Target, a DsrE family protein from Thermococcaceae: MVKALVIISSEDEKALVGFMWATNALKYKWVEDVEVILFGPIERNIAEGDRKFLQWIEKLRELGKLPLSCKRIAEDGGFAVKLEKYTRVEYVGKIIADYLEKGYVPMTF

Starting nanobody, numbered sequentially rather than by an antibody scheme: EVQLVESGGGVVQPGRSLRLSCAASGFTFRNYSMHWVRQAPGKGLEWIGNIFNPRNIEYNPSLKSLVTISRDDSTNTLYLQMNSLRAEDTAIYYCARDSLLGSSYLDSLDYWGKGTLVTVSS

Computed backbone of the complex, before any changes:
């Protein structure tokens, strides 16, 4: 069975599709596992409390999969503390590589 | 099922310190911000603060110098350290779990413990 690494970067409808697919794939067990990483412009929107994204993060958290956000982008933008209210915040470079080594298939939105 | 159980309350003399605990079960504790709230006799709810991790802790500005919030994710336990207690700190103290969708700190709390009573009296 496939293990998916869903990387969500955009701040528009593509991001919502990524959240929807990740949530449904976990809920209906379409794949063995899903991990969600927020990596790009979307991170500021989430730090600012954008409810359309927060609703999906809540659903993922209830499924045990709180998304992981990139700490570097959040630090450079000055919003890392705010972002930690909603997601785990870490340096994701090596974490992405570790998931790829474990056979996770990357999907970007 | 989500359960939150506070403990450590009781009668304490003014000027003393007290540590409250909240045992959590039924959810992935490390993924949630956790809150402390208190209610003094005859008063409304007063938000004390929240914690997600050691680098993301928020306090009610009026209580910031009096309290410290911490957590232990390995034991699923939330803590409230209170120092230099005064009679006005007499209250029922609640722990509560964060929901991301509330419009205020109190509105964001989806599950509450039953509370533990702290009485500050000589």
């Amino acid at each position: 069975m496939v293990k998916a690494l869903v990387i969500i970067s955009s701040e528009d409808e593509k991001a919502l599709v990524g959240f929807m697919w990740a949530t449904n794939a976990l809920k209906y067990k379409w794949v063995e596992d899903v991990e969600v990483i927020l990596f790009g412009p979307i991170e500021r929107n989430i730090a600012e409390g954008d409810r359309k994204f927060l609703q999906w993060i809540e659903k993922l958290r209830e499924l045990g999969k709180l998304p992981l956000s990139c700490k570097r982008i959040a630090e450079d933008g000055g919003f890392a503390v705010k972002l930690e209210k909603y997601t785990r915040v870490e340096y994701v470079g090596k974490i992405i590589a570790d998931y790829l080594e474990k056979g996770y298939v990357p999907m970007t939105f | 099922e989500v359960q939150l159980v506070e403990s450590g309350g009781g009668v304490v003399q003014p000027g003393r310190s007290l540590r409250l605990s909240c045992a959590a079960s039924g959810f992935t504790f490390r993924n949630y911000s956790m809150h402390w709230v208190r209610q003094a006799p005859g008063k409304g709810l007063e938000w004390i603060g929240n914690i997600f991790n050691p680098r993301n802790i928020e306090y009610n500005p009026s209580l910031k110098s009096l309290v410290t919030i911490s957590r232990d994710d390995s034991t699923n336990t939330l803590y409230l350290q209170m120092n230099s207690l005064r009679a006005e700190d007499t209250a029922i103290y609640y722990c509560a779990r964060d929901s991301l969708l509330g419009s205020s700190y109190l509105d964001s709390l989806d599950y509450w413990g039953k509370g533990t009573l702290v009485t500050v009296s000589s």

The site is mostly helical. One stretch of the target presents Arg51, Leu54, Gln55, Ile57, Glu58, Arg61 and Glu62, and another presents Val81, Glu84, Lys85 and Tyr86, with Leu66 on a loop and Arg88 on a strand. Every structure and outcome here is computed, so effects on binding are plausible estimates and not measurements.

The first variant makes N31W in CDR1 and F52W in CDR2. Binder Asn31 rests against target Arg61 and Leu66, hydrogen bonding to Arg88 and, through backbone, to Arg61. Binder Phe52 lies on target Leu66 and Thr87. The modelled interface deteriorates sharply, and the nanobody has no reliable placement. Two indole rings may be too much bulk here, though their effects cannot be separated.

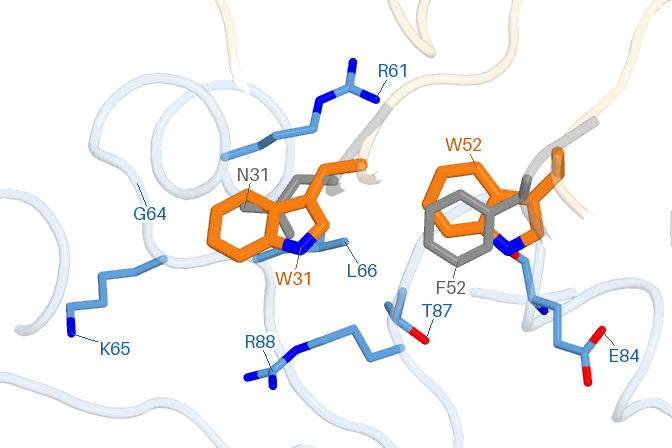
N31W and F52W near target Arg61, Leu66, Thr87 and Arg88, with old side chains gray, new ones orange and target residues blue. Each close-up shows one of several predicted models, with close polar atoms joined by dashes; the discussion ignores those that don't recur across predictions.

Next come N56K in CDR2 and L100Y in CDR3. Binder Asn56 hydrogen bonds to the backbone of target Val81, while binder Leu100 sits among target Ile57, Glu58, Arg61 and Tyr86, with a backbone hydrogen bond to Glu58. The variant scores far below the parent sequence, and its pose is uncertain. Lysine may be unwelcome near target Lys85, or the tyrosine hydroxyl may be buried without a partner.

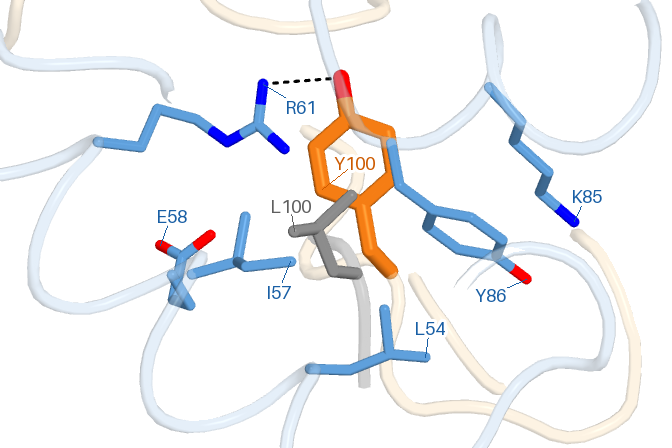
L100Y among target Leu54, Ile57, Glu58, Arg61 and Tyr86.

R30W replaces a CDR1 arginine close to the similarly charged target Arg88, and G102T replaces a CDR3 glycine that grazes target Arg51. The result is about level with the parent sequence, which is retained. Binder Trp30 lies against target Arg88 and makes a backbone hydrogen bond to it, Thr102 stays marginal, and binder Leu101 loses its packing with target Leu54. Gain and loss may cancel.

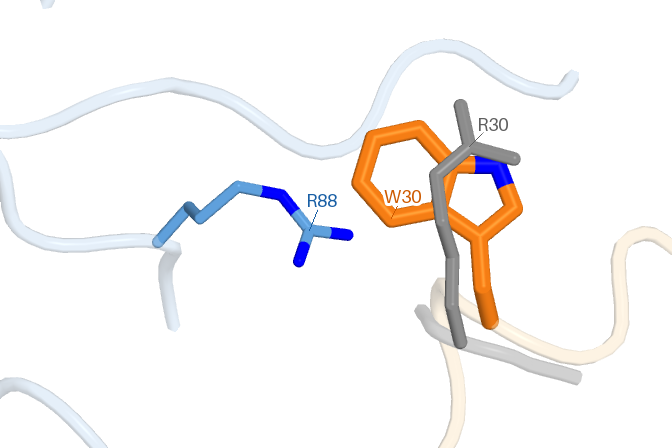
R30W beside target Arg88.

T28V and S33E both fall in CDR1, where Thr28 brushes target Gly64 and Ser33 only just reaches target Arg61 and Lys85. This pair scores far below the parent sequence, with no dependable pose. Glutamate might seem suited to those basic neighbors, but binder position 33 may lack room for a longer, charged side chain.

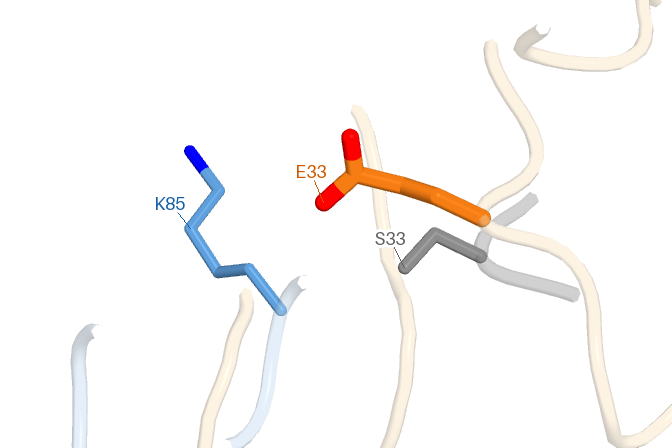
S33E beside target Lys85.

T28V, at the light contact with target Gly64, is now paired with R55L in CDR2. Binder Arg55 forms a salt bridge with target Glu84 but also lies near the positive target Lys71. The variant scores about the same, and the parent sequence stays. Val28 still brushes the target, Leu55 has no lasting contact, and binder Leu101 gains packing against target Arg51. Relief of repulsion may offset the lost bridge. Since T28V is tolerated here, S33E is the likelier cause of the previous drop.

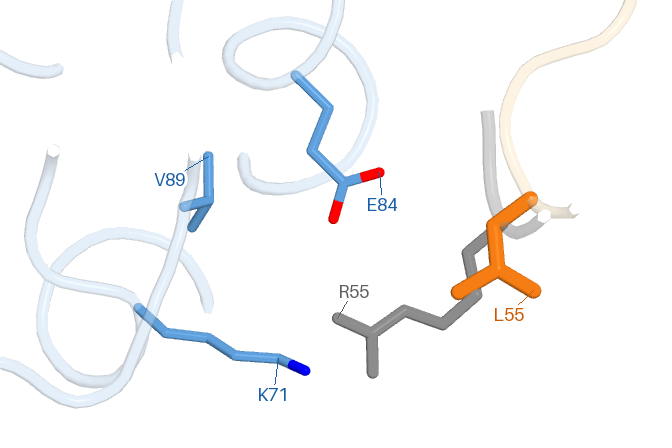
R55L with target Lys71, Glu84 and Val89.

N31L is combined with D98P in CDR3. Binder Asn31 contacts target Arg61, Leu66 and Arg88, and binder Asp98 makes a backbone hydrogen bond to target Arg61. The modelled interface deteriorates greatly, leaving no trustworthy pose. Leucine is close to asparagine in size but lacks its polar amide, and proline could distort the start of CDR3. Either might be responsible.

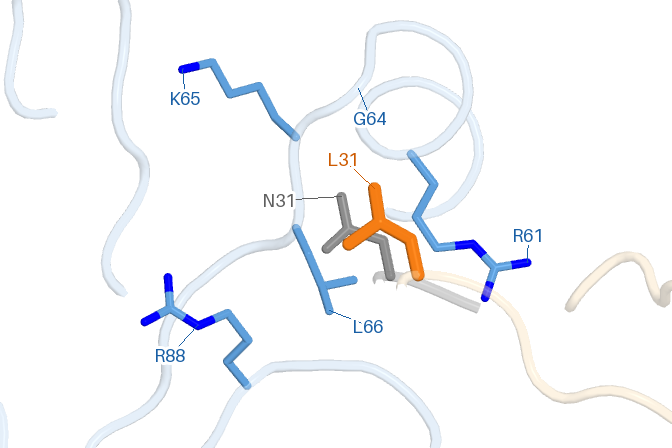
N31L near target Arg61, Leu66 and Arg88.

D107G and D110P replace two CDR3 aspartates, neither in steady contact with the target. The modelled interface improves, and this variant becomes the parent sequence. The new residues make no steady contact either, and binder Asp98 loses its backbone hydrogen bond to target Arg61, so contacts do not explain the gain. A change in loop shape or the removal of two negative charges may help.

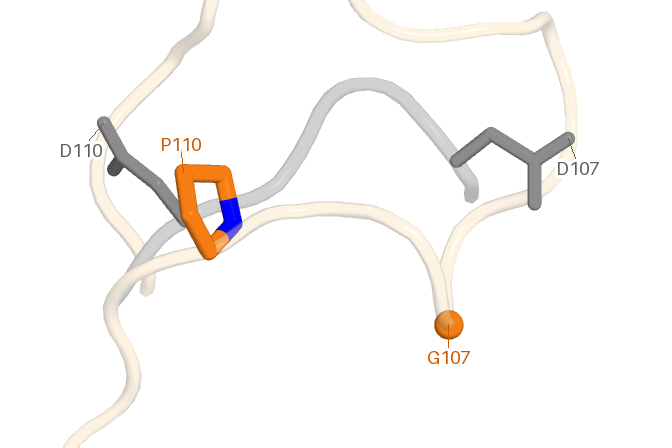
D107G and D110P, with no target residue near enough to draw.

L100Y is tried with L101D. Binder Leu100 lies among target Ile57, Glu58, Arg61 and Tyr86, and binder Leu101 covers target Arg51, Leu54 and Gln55, with a backbone hydrogen bond to Arg51. The score falls far below that of the parent sequence, and the nanobody cannot be placed reliably. Burying a carboxylate against target Leu54 is probably costly, and the tyrosine hydroxyl remains a suspect.

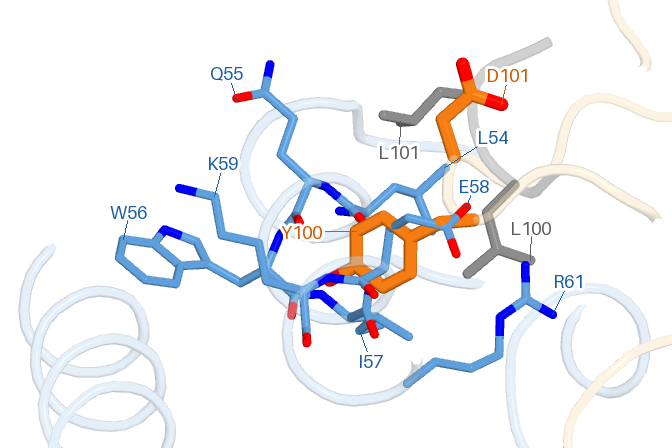
L100Y and L101D laid onto the parent's pose, near target Leu54, Gln55, Ile57, Glu58 and Arg61.

G102S and L106I alter CDR3 residues that have no persistent target contact in the current parent sequence. The variant scores above it, and both substitutions are carried forward. Neither Ser102 nor Ile106 engages the target steadily, so any reason is speculative. Serine is less flexible than glycine and isoleucine branches near the backbone, which could steady the loop.

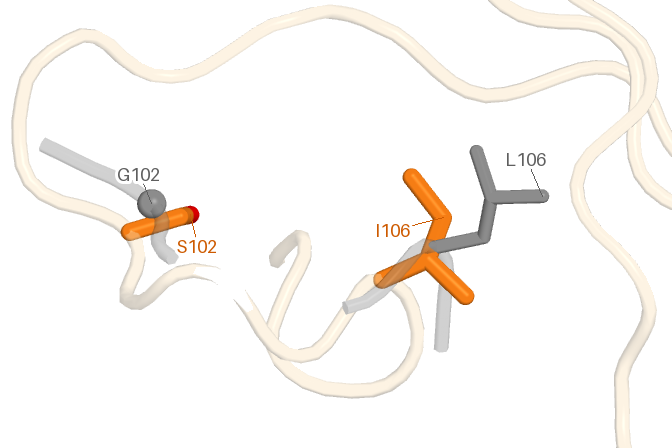
G102S and L106I, with no target residue within drawing range.

S33G trims a side chain that grazes target Arg61, and L100F enlarges the one seated among target Ile57, Glu58, Arg61 and Tyr86. With these the modelled interface improves, giving a new parent sequence. Binder Phe100 keeps the leucine's contacts and also reaches target Leu54, while Gly33 remains marginal. In CDR2, Phe52 gains packing with target Lys85, Arg55 gains it with target Val81, and Asn53 recovers a hydrogen bond to target Glu84 seen in the starting design. A nonpolar ring plausibly fills the space between the helices better, though the glycine may share the credit.

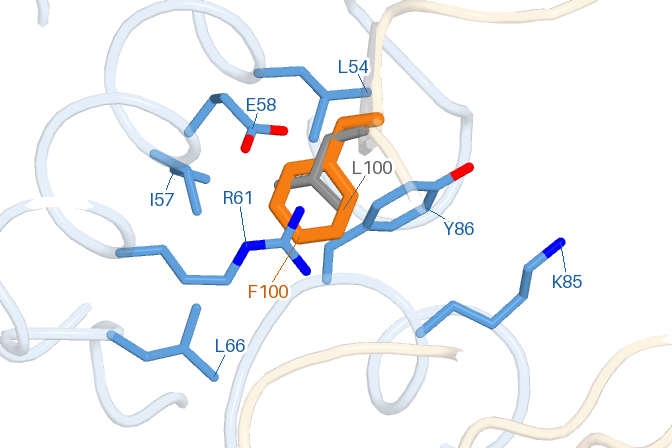
L100F among target Leu54, Ile57, Glu58, Arg61 and Tyr86.

R55F and R97L exchange two arginines for hydrophobic residues. Binder Arg55 lies against target Val81 and Glu84 and forms a salt bridge with the latter, and Arg97 in CDR3 bridges to target Glu62. The variant scores far below the parent sequence. Neither new residue holds a contact, although the binder's own Glu58 pairs with target Lys85 and binder Asp98 regains its backbone bond to target Arg61. Since R55L was tolerated earlier, the cost may come from losing Arg97, or from Arg55 mattering more now that it also packs.

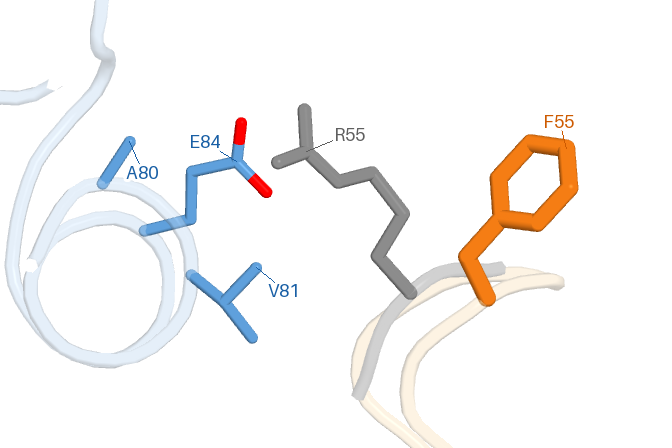
R55F near target Ala80, Val81 and Glu84.

F100H and L101I change neighboring CDR3 residues. Phe100 touches target Leu54, Ile57, Glu58, Arg61 and Tyr86, and Leu101 touches target Arg51, Leu54 and Gln55. The modelled interface deteriorates severely. The nanobody shifts to a different pose, with His100 against target Ile95 and backbone bonded to target Tyr99, and Ile101 against target Tyr99 and Lys102. A more polar ring, a differently branched neighbor or both probably weaken the fit to the original patch.

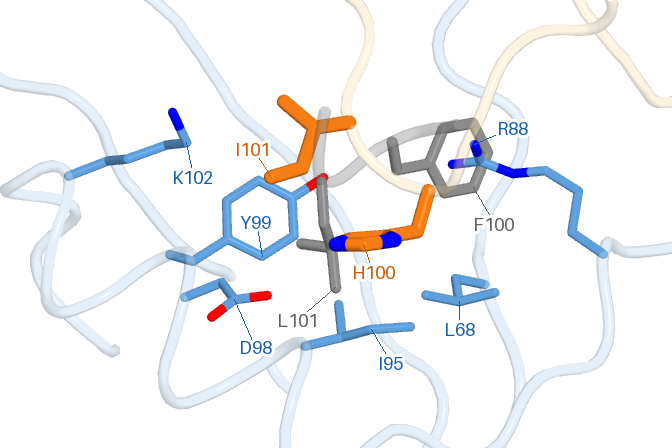
F100H and L101I, with the parent laid onto the variant's pose, near target Ile95, Tyr99 and Lys102.

In CDR2, N53V replaces a hydrogen bond partner of target Glu84, and R55K replaces the arginine that bridges to that glutamate and leans on target Val81. This variant scores below the parent sequence. Neither new side chain keeps a steady contact, and packing is lost between binder Asn31 and target Arg61 and between binder Asn56 and target Lys85. Binder Tyr32 and Asp98 gain hydrogen bonds to target Glu62 and Arg61, respectively. Positive charge alone seems insufficient to hold target Glu84, at least without the asparagine.

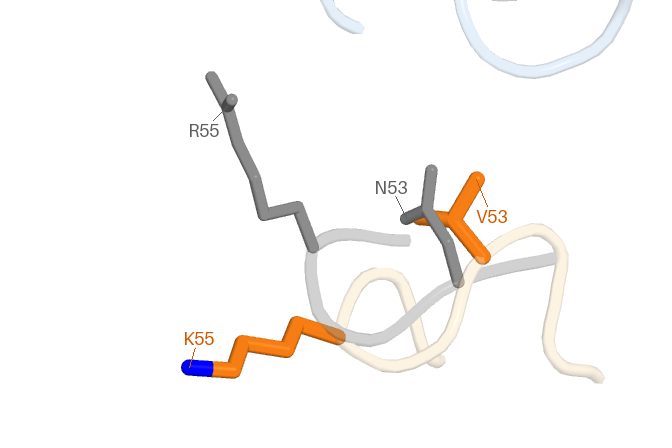
N53V and R55K, with the parent laid onto the variant's pose and no target residue close enough to draw.

N56D comes with D98W. Binder Asn56 bonds to the backbone of target Val81 and rests on target Lys85, whereas binder Asp98 only skims target Arg61. The modelled interface deteriorates steeply, and no clear pose emerges. Aspartate cannot donate a hydrogen bond to a backbone carbonyl as asparagine can, and tryptophan may crowd the base of CDR3. Both explanations remain open.

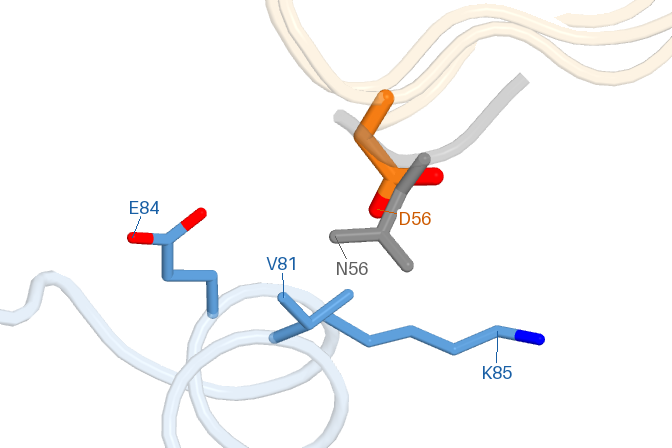
N56D with target Val81, Glu84 and Lys85.

Y32N and D98I both lie by target Arg61, which binder Tyr32 presses against and binder Asp98 touches lightly. The pair scores far below the parent sequence. Asn32 still meets target Arg61, and Ile98 grazes target Glu58. Binder Phe100 loses its packing with target Ile57 and Glu58, and binder Asn53 its bond to target Glu84, despite new contacts elsewhere, such as binder Phe52 with target Tyr86. The original residues may help position the loops.

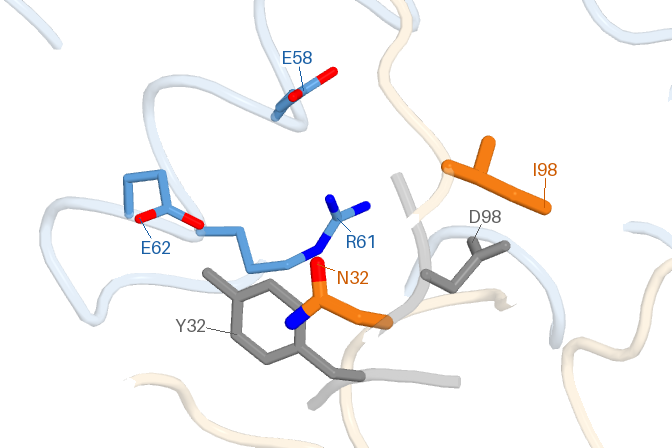
Y32N and D98I near target Glu58, Arg61 and Glu62.

N31S and R55S shorten two binder residues, Asn31 on target Arg61 and Leu66, and Arg55 on target Val81 and Glu84. The modelled interface deteriorates by a wide margin. Ser31 keeps the backbone bond and packing with target Arg61 but no longer packs against Leu66, and Ser55 has no stable contact. A new salt bridge from binder Glu58 to target Lys85 apparently cannot make up for the lost reach.

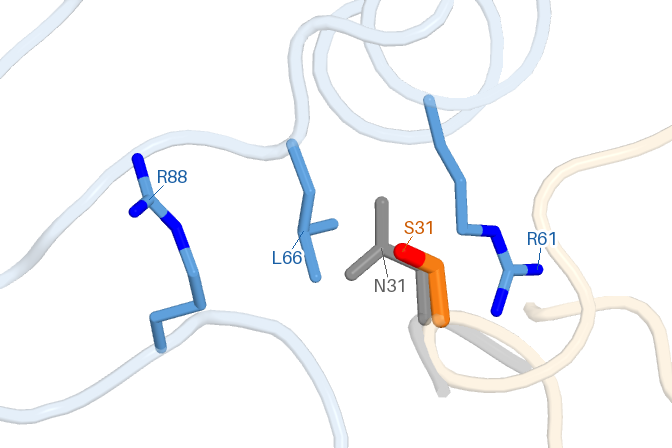
N31S with target Arg61, Leu66 and Arg88.

N31K and Y32D put charges into CDR1, where Asn31 contacts target Arg61 and Leu66 and Tyr32 lies against target Arg61. The variant scores far below the parent sequence, with no credible placement. Lysine may be repelled by target Arg61 and Arg88, while aspartate, although opposite to them in charge, lacks the tyrosine's broad packing face.

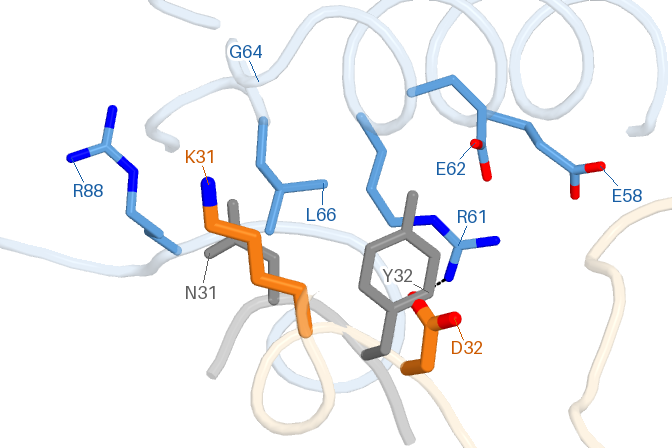
N31K and Y32D near target Glu58, Arg61, Glu62, Leu66 and Arg88.

The best design carries S33G, L100F, G102S, L106I, D107G and D110P. It scores far above the starting nanobody, and its interface is predicted with confidence.

Final sequence: EVQLVESGGGVVQPGRSLRLSCAASGFTFRNYGMHWVRQAPGKGLEWIGNIFNPRNIEYNPSLKSLVTISRDDSTNTLYLQMNSLRAEDTAIYYCARDSFLSSSYIGSLPYWGKGTLVTVSS

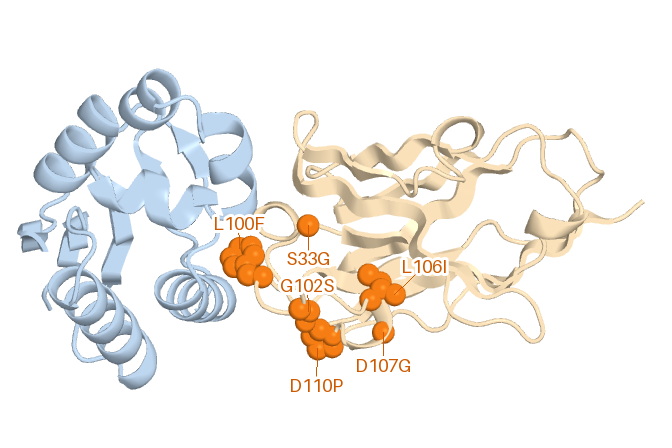
The whole final complex, with the target pale blue, the binder pale orange and side chains that differ from the start as orange spheres.

The predictions favor a hydrophobic CDR3 anchor, with binder Phe100 among target Leu54, Ile57, Glu58, Arg61 and Tyr86, and binder Leu101 across target Arg51, Leu54 and Gln55. In CDR1, they favor a compact amide at Asn31 and an aromatic ring at Tyr32, both against target Arg61. In CDR2, Phe52 rests on target Lys85, Asn56 bonds to the backbone of target Val81, and Asn53 and Arg55 hold target Glu84, although that arginine appears replaceable in the starting design. Binder Arg97 supplies the positive partner for target Glu62. Away from the main contacts, the favored binder has Gly33, Ser102, Ile106, Gly107 and Pro110, which may act through loop shape.

The predictions disfavor variants with polar rings at binder position 100, a charge at 101, glutamate at 33, or replacements for Asn31, Tyr32, Asn56 or Asp98. Because the substitutions come in pairs, each of these single-position preferences is an inference.